# Fitting an antibody to a helix-and-loop surface of a DsrE family protein

The site on this bacterial DsrE family protein poses a mixed chemical problem. Alanine-rich helices and a loop containing glycine, proline and phenylalanine offer nonpolar surface, but charged side chains and backbone polar groups lie alongside. An antibody Fv must cover the former without stranding the latter away from water.

The target sequence is: MEEKQEKIVYFCTSGADNAEKASICFAMANAGMALDMDVKVALQGKAVQLAQKGFTDHVPATGGFPALKKLISDYIAQGGEIHVCKPCMEERNIADSDLIEGAQVTAGGTLNIMAAASDAQMVY

The starting heavy and light variable domains are: VH: EVQLVQSGAEVKKPGSSVKVSCKASGYTFTTGAIHWVRQAPGQGLEWIGEINLRKDVKNYNQKFKDRATLTVDKSTSTAYMELSSLRSEDTAVYYCARQELLPFFLFAMVIWGQGTLVTVSS VL: DIQMTQSPSSVSASVGDRVTITCKASQGVYSGLAWYQQKPGKSPKLLIYAIGNLASGVPSRFSDSGSGTDFTLTISSLQPEDFATYFCQQNYDTPYTFGGGTKVEIK

Computed backbone of the complex, before any changes:
Amino acid sequence: MEEKQEKIVYFCTSGADNAEKASICFAMANAGMALDMDVKVALQGKAVQLAQKGFTDHVPATGGFPALKKLISDYIAQGGEIHVCKPCMEERNIADSDLIEGAQVTAGGTLNIMAAASDAQMVY
Amino acid sequence: EVQLVQSGAEVKKPGSSVKVSCKASGYTFTTGAIHWVRQAPGQGLEWIGEINLRKDVKNYNQKFKDRATLTVDKSTSTAYMELSSLRSEDTAVYYCARQELLPFFLFAMVIWGQGTLVTVSS
Amino acid sequence: DIQMTQSPSSVSASVGDRVTITCKASQGVYSGLAWYQQKPGKSPKLLIYAIGNLASGVPSRFSDSGSGTDFTLTISSLQPEDFATYFCQQNYDTPYTFGGGTKVEIK
């Protein structure tokens, strides 16, 4: 009998403007990884800055969560995928080379395909 | 009951390599990361790196990056740490540890192997 | 790398004593701090994580506090089984780093 791995996509749309929502997004993604789910995180809008080198160094821990930098690094260390919306990067003059290791640039239409192929989608 | 059982003590000459194994029992080797930490005799603890069990994602302490190799054999539920170009200062007990997700969304090294003494001498 | 400076290196104490161990990080680590206990010939055992969170099975006489760069571990009433070496660890940023250890010895 072949076991199906549940696929879940977390859309993170808040950056430092709402650090608690950004933290919830990655905390839930980490929990999904711990449950052996096929987890993808999609960063859109201001949240694309979370994948920018050095950006989270100065985002303090909030909402009772570990610091956002730690949440993100743990997610990457678990083998989690981070997909960063290319148009949102371009709007903010973020080059592909400005991204942390473990993040990948993804076209906006591809994010829709990811959502459509998943079993569940959560937006933060 | 989850256990990590490591390979036995080894004596090595300078310039050689050692490969320490860490076998998991009591659970399927499917999620989380195995960390490697060493402790020189009478000294503190030093983090070597981590390897994700599912996606083969690795993260090394830069100090060891060019000499350490972390691997996993999922079929035997065994993690390996290989350290090359051994020096006398590499004499230490080498631990594997499994991280777990604890309350408040923090991963921590909860389950530790018994340790493997590696002695490097001529 | 974030350096963890732990003091004292050893303390002699009697059963029932209050023991305080300090740990200083070279930069802020927020709640990314853990404490470990290690007995001779044994592997480390997690005591406290993320400031104030006792690991499963750890007695309430163990507590910690701190923020930013300055942290303390307190054993409120030392018991015979508490004679061990204690390490702090930052797990905020890689490489994860440990304090030098504090050996708690019977007086």

Every statement about binding here rests on computed assessments of predicted structures, with nothing measured. Numbering is sequential along each chain. Antibody residues are marked heavy or light, and all others belong to the target. Each mutant is made from, and compared with, the template, meaning the best design so far.

## CDR-H3 and the neighbouring CDR-L2

The first mutant combines heavy L101V and heavy F107T. Heavy L101 rests against A31 and A34, while heavy F107 lies across N30, D74 and Q78. The modelled interface deteriorates sharply. No reliable pose emerges, so new contacts cannot be described. Large nonpolar side chains probably help seat the loop on the helices, although the two swaps cannot be judged separately.

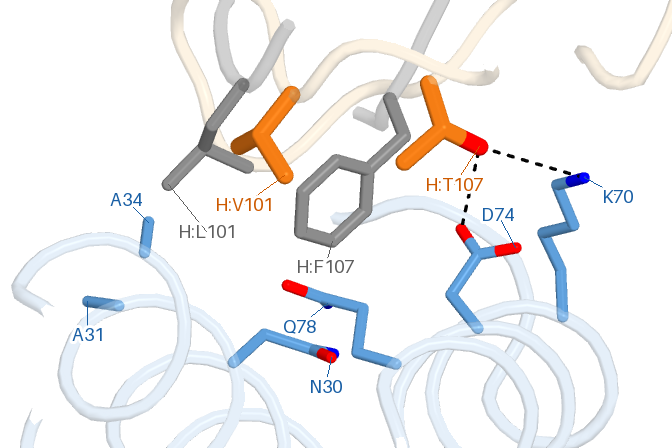
Heavy F107T and L101V are shown near N30, A31, A34, D74 and Q78, with old side chains gray, new ones orange and target residues blue. Only one of the repeated predictions is pictured each time, with dashes for its possible hydrogen bonds; only those that persist from model to model count as bonds in the text.

Next come heavy L106F and light N53R. The leucine touches P66 and K70, and the asparagine has no consistent partner. This mutant is expected to be a much stronger binder and becomes the template. Heavy F106 lies against F65 and P66, light R53 grazes G64, and heavy V57 gains contact with A77. A side chain with longer reach may fit the target loop better, but either swap could be responsible.

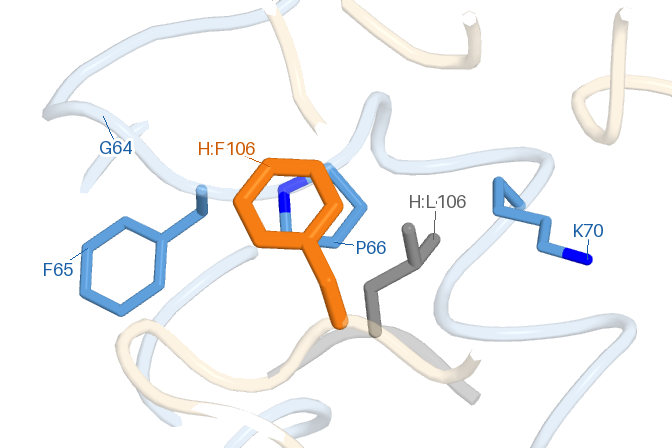
Heavy L106F is shown with G64, F65, P66 and K70.

## CDR-L1 and CDR-H2 on the flanks

Light Y30N replaces a ring that leans on P60 and A67. The predicted effect is neutral, and the template keeps its tyrosine. The asparagine retains A67 and hydrogen-bonds to the backbone of A61, which may compensate for the lost proline contact.

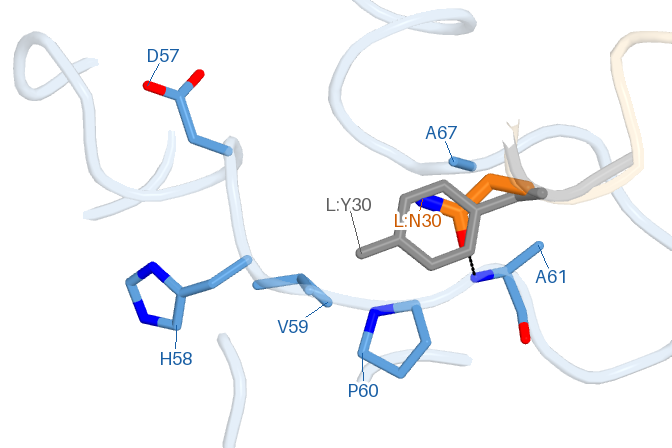
Light Y30N appears beside H58, V59, P60, A61 and A67.

Another mutant pairs light Y30F, at that same ring, with heavy N52M, where the asparagine rests on Q78. The modelled interaction gets weaker. Light F30 adds H58 and V59 to its contacts, and heavy M52 covers A77 and Q78, while heavy V57 loses A77. The wider packing does not explain the decline; losing a polar group at either position may contribute.

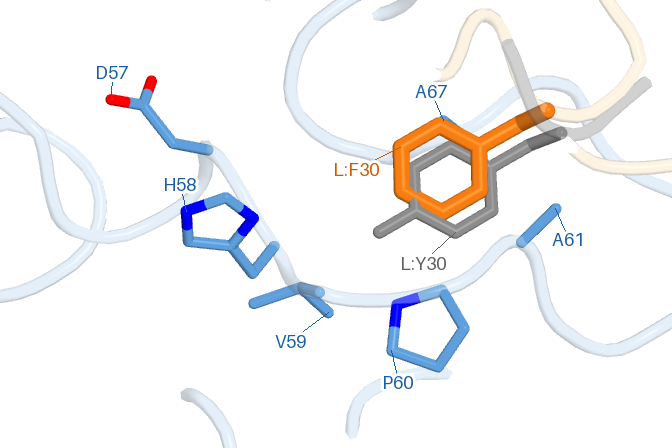
Light Y30F is drawn with H58, V59, P60 and A67.

Heavy N52I and heavy F106V alter the asparagine on Q78 and the ring on F65 and P66. Together they are predicted to impair binding. The isoleucine touches A77 and Q78, and the valine reaches only P66. Heavy V57 again loses A77, and light Y92 leaves A67 and K69. Valine may be too short, or heavy position 52 may prefer an amide beside the target's glutamine.

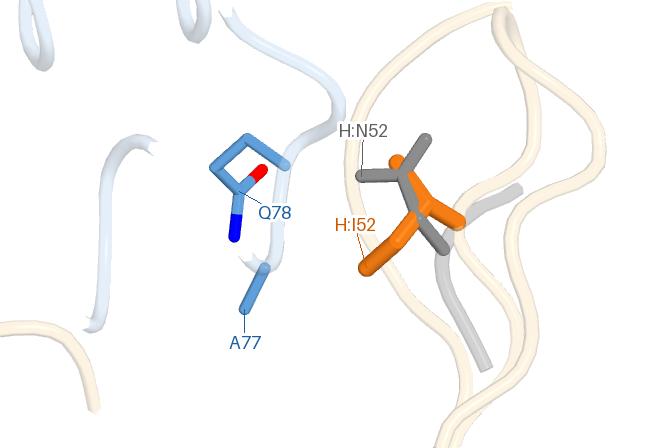
Heavy N52I is shown next to A77 and Q78.

## Around the target's F65

Heavy T31S accompanies heavy F105G. In the template the threonine meets A34 and D36, and the phenylalanine nestles among A27, M28, A31 and F65. The mutant is expected to be a weaker binder. Serine keeps only A34, and glycine merely brushes P66 and L71, although heavy F104 and light R53 now engage G64. Vacating the nonpolar patch is a likely cost, possibly compounded by glycine's flexibility or the serine swap.

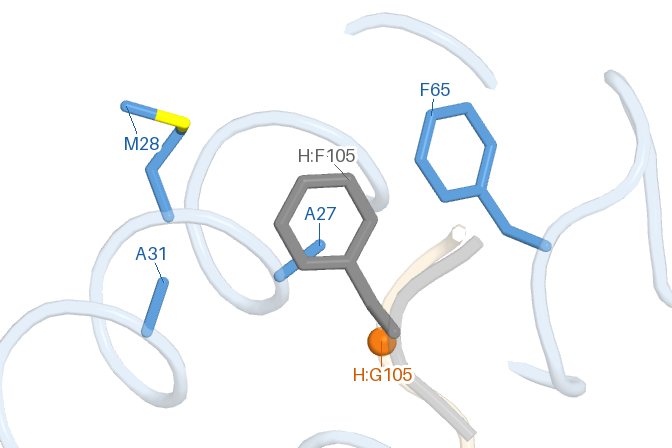
Heavy F105G is drawn with A27, M28, A31 and F65.

Light S31N changes a serine that only skims A61, F65, P66 and A67. The modelled interface improves, and the swap joins the template. The asparagine forms a hydrogen bond to the backbone of F65. Its longer side chain apparently reaches a polar partner that the serine hydroxyl cannot.

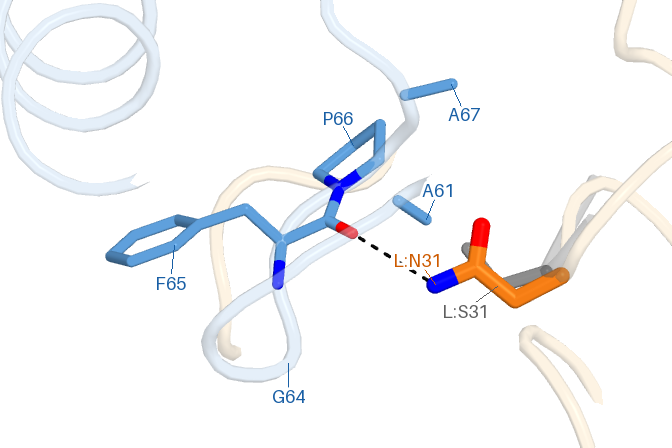
Light S31N appears with A61, G64, F65, P66 and A67.

## CDR-L3 and the helical faces

Light Y92D and light Y96W replace two tyrosines, the first lying on A67 and K69 and the second hydrogen-bonded to K70. The predicted effect is negative. Both new residues make only glancing contact with K70, and the salt bridge from light D93 to K69 disappears. An extra carboxylate near the lysines seems no substitute for a ring that supports K69, though tryptophan's bulk may also matter.

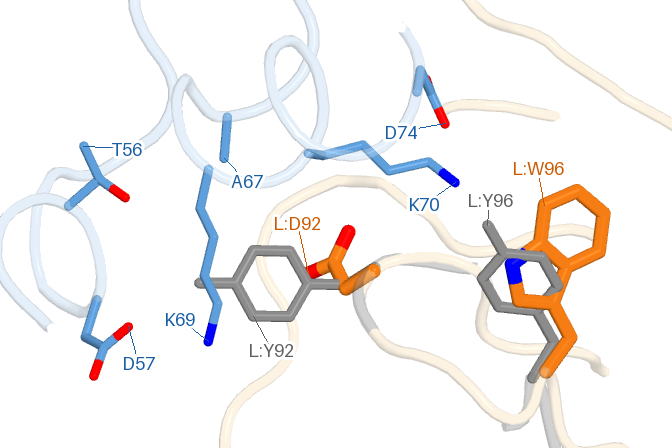
Light Y92D and Y96W are shown with A67, K69, K70 and D74.

Heavy V57W and heavy F105A change the valine on A77 and the ring among A27, M28, A31 and F65. Here the modelled interaction weakens. Tryptophan still touches just A77, and alanine keeps only A27. Contacts gained elsewhere, including heavy F104 on F65, do not make up the difference. As with glycine, an underfilled patch is plausible, but the accompanying swap prevents a firm assignment.

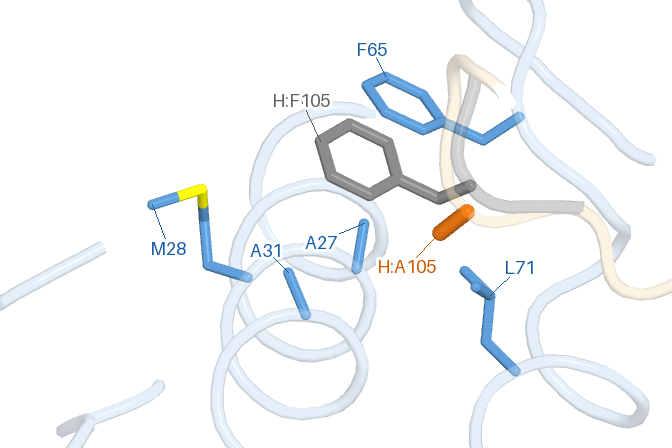
Heavy F105A is shown among A27, M28, A31, F65 and L71.

Light R53Y and light Y96Q replace the arginine grazing G64 and the tyrosine bonded to K70. The pair is predicted to impair binding. Neither new side chain holds a lasting contact with the target. The cost could lie in losing the ring at light position 96, the arginine at light position 53, or both.

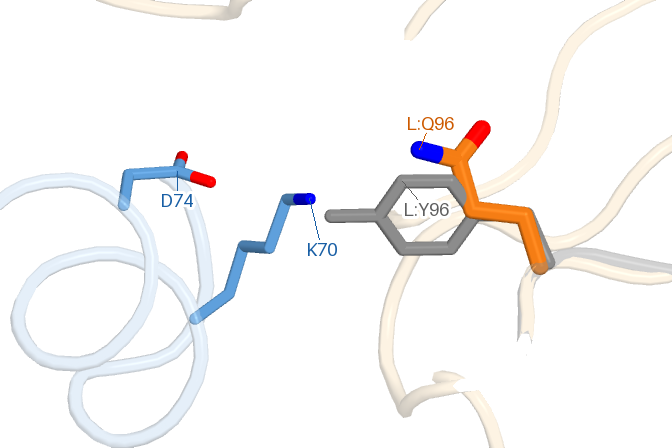
Light Y96Q is drawn beside K70 and D74.

## The target loop and its adjoining lysines

Light N31F exchanges the amide bonded to the backbone of F65 for an aromatic ring. The modelled interface deteriorates. Phenylalanine settles against A61 but cannot supply that hydrogen bond, which supports the inference that this position benefits from a well-placed polar group more than from size.

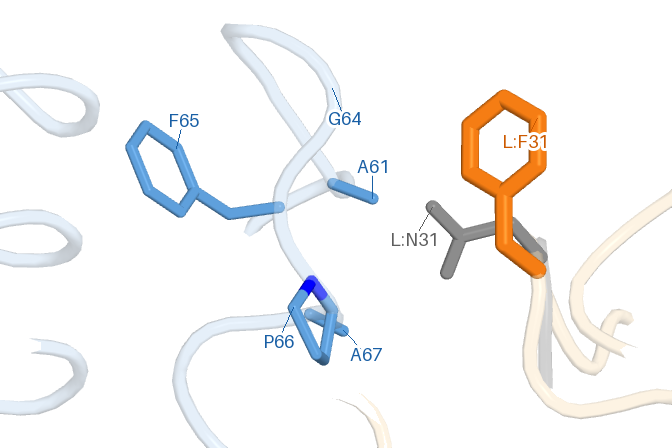
Light N31F appears with A61, G64, F65, P66 and A67.

Light Y92G and light D93S act on the tyrosine covering A67 and K69 and the aspartate paired with K69. A much weaker binder is expected. Glycine scarcely reaches K70, and serine finds no stable partner. Lysine offers both a hydrocarbon stem and a charged tip, and this mutant probably suffers by releasing both parts of K69.

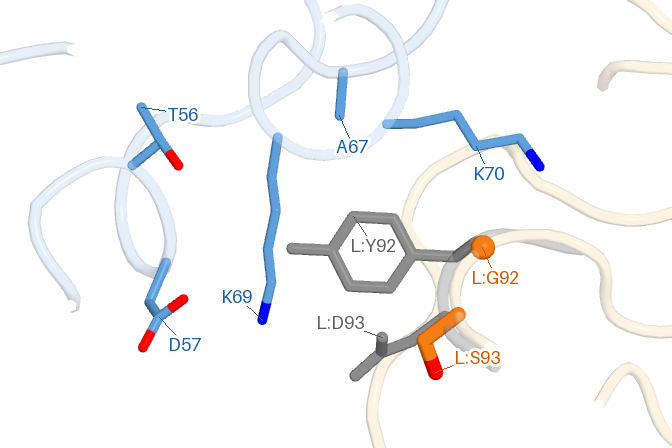
Light Y92G and D93S are drawn with A67, K69 and K70.

Heavy F106M replaces the ring on F65 and P66 with a flexible thioether. The modelled interaction is essentially unchanged, and phenylalanine stays in the template. Methionine touches only P66. Neither aromaticity nor the F65 contact therefore seems essential here, and a sufficiently long nonpolar side chain may be enough.

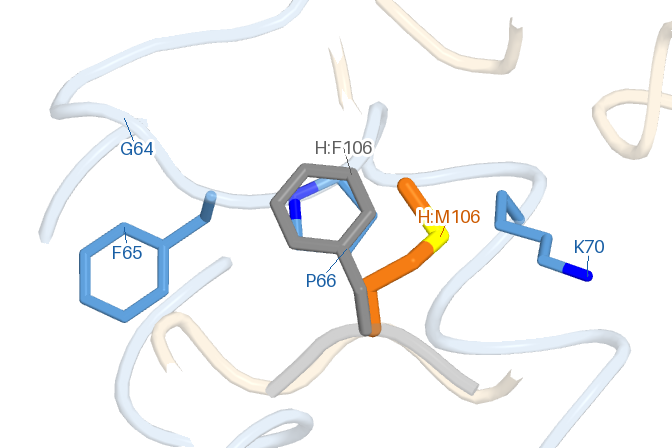
Heavy F106M is shown beside G64, F65, P66 and K70.

Light Y96F removes the hydroxyl that bonds to K70. Predicted binding holds about level, and the template is retained. The phenylalanine has only slight contact with K70, so the hydrogen bond appears to add little, perhaps because water can replace it. Loss of that bond alone is thus unlikely to explain the mutants carrying tryptophan or glutamine here.

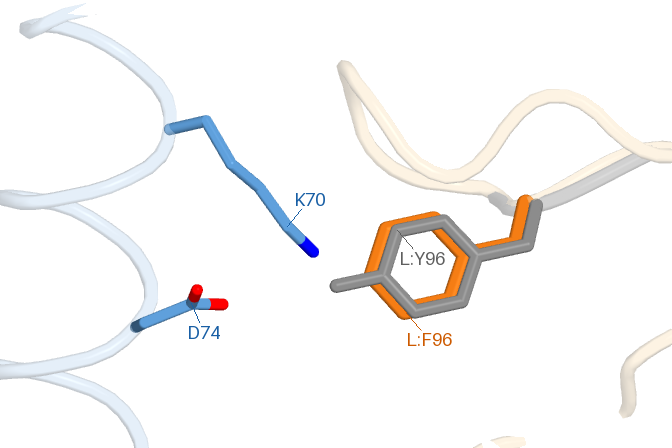
Light Y96F appears next to K70 and D74.

## CDR-H1 and the helix ends

Heavy A33N and light G32S enlarge two small residues, neither in regular contact with the target. The predicted effect is positive, and both swaps enter the template. Heavy N33 hydrogen-bonds to the backbone of A77, and light S32 brushes K70. Heavy V57 shifts from A77 to G79, and light Y92 from A67 to K70. Carbonyls near a helix end often lack partners within the helix, making the new bond a plausible contributor, although neither swap is tested alone.

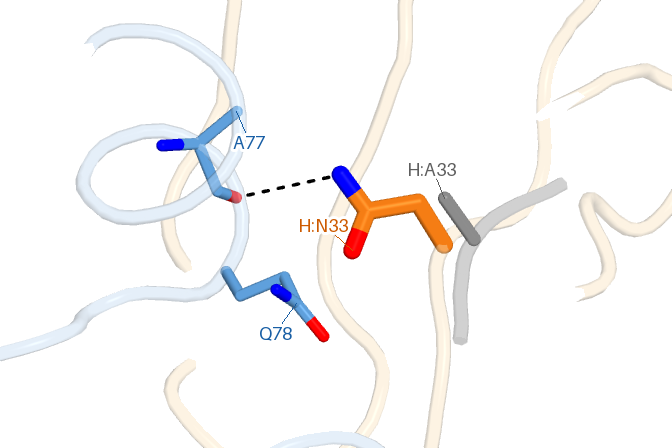
Heavy A33N is drawn with A77 and Q78.

Heavy T31N changes a threonine that now rests on D36. The modelled interface is about as good as before, so the swap is not carried forward. Asparagine keeps D36 and adds a hydrogen bond to the backbone of M33. That bond may only repay the cost of removing water from the amide.

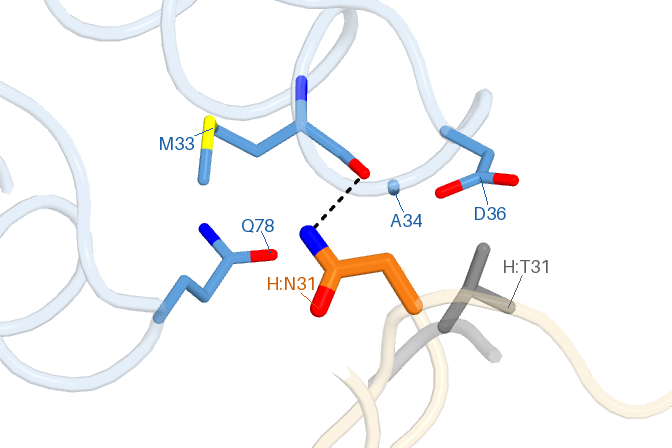
Heavy T31N is shown with M33, A34, D36 and Q78.

## The interface as a whole

The best design of the series carries heavy A33N and L106F with light S31N, G32S and N53R. It is expected to be a much stronger binder than the start, and its interface is predicted with confidence.

Its sequences are: VH: EVQLVQSGAEVKKPGSSVKVSCKASGYTFTTGNIHWVRQAPGQGLEWIGEINLRKDVKNYNQKFKDRATLTVDKSTSTAYMELSSLRSEDTAVYYCARQELLPFFFFAMVIWGQGTLVTVSS VL: DIQMTQSPSSVSASVGDRVTITCKASQGVYNSLAWYQQKPGKSPKLLIYAIGRLASGVPSRFSDSGSGTDFTLTISSLQPEDFATYFCQQNYDTPYTFGGGTKVEIK

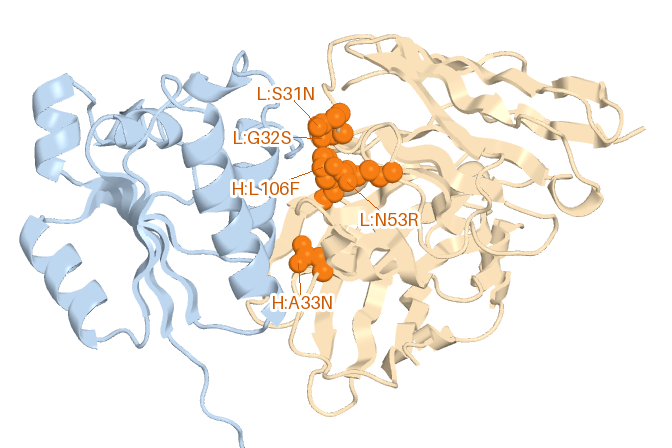
The whole final complex shows the target in pale blue and the binder in pale orange, with side chains that differ from the start as orange spheres.

The predictions favor a large nonpolar centre in CDR-H3: heavy L101 on A31 and A34, heavy F105 among A27, M28, A31 and F65, and heavy F107 across N30, D74 and Q78. Heavy position 106 accepts phenylalanine or methionine against P66. At K69, they favor a ring and a carboxylate together, supplied by light Y92 and D93. Much of this evidence comes from paired swaps, so individual contributions remain uncertain.

Around that centre, the favored design uses asparagines to meet the target backbone: light N31 at F65, heavy N33 at A77 and heavy N52 at Q78. Not every hydrogen bond pays, since adding one at heavy position 31 or removing one at light position 96 leaves predicted binding much the same. The changes to avoid, by these predictions, are shrinking the CDR-H3 side chains, putting nonpolar residues at light position 31 or probably heavy position 52, and stripping K69 of its aromatic and acidic partners.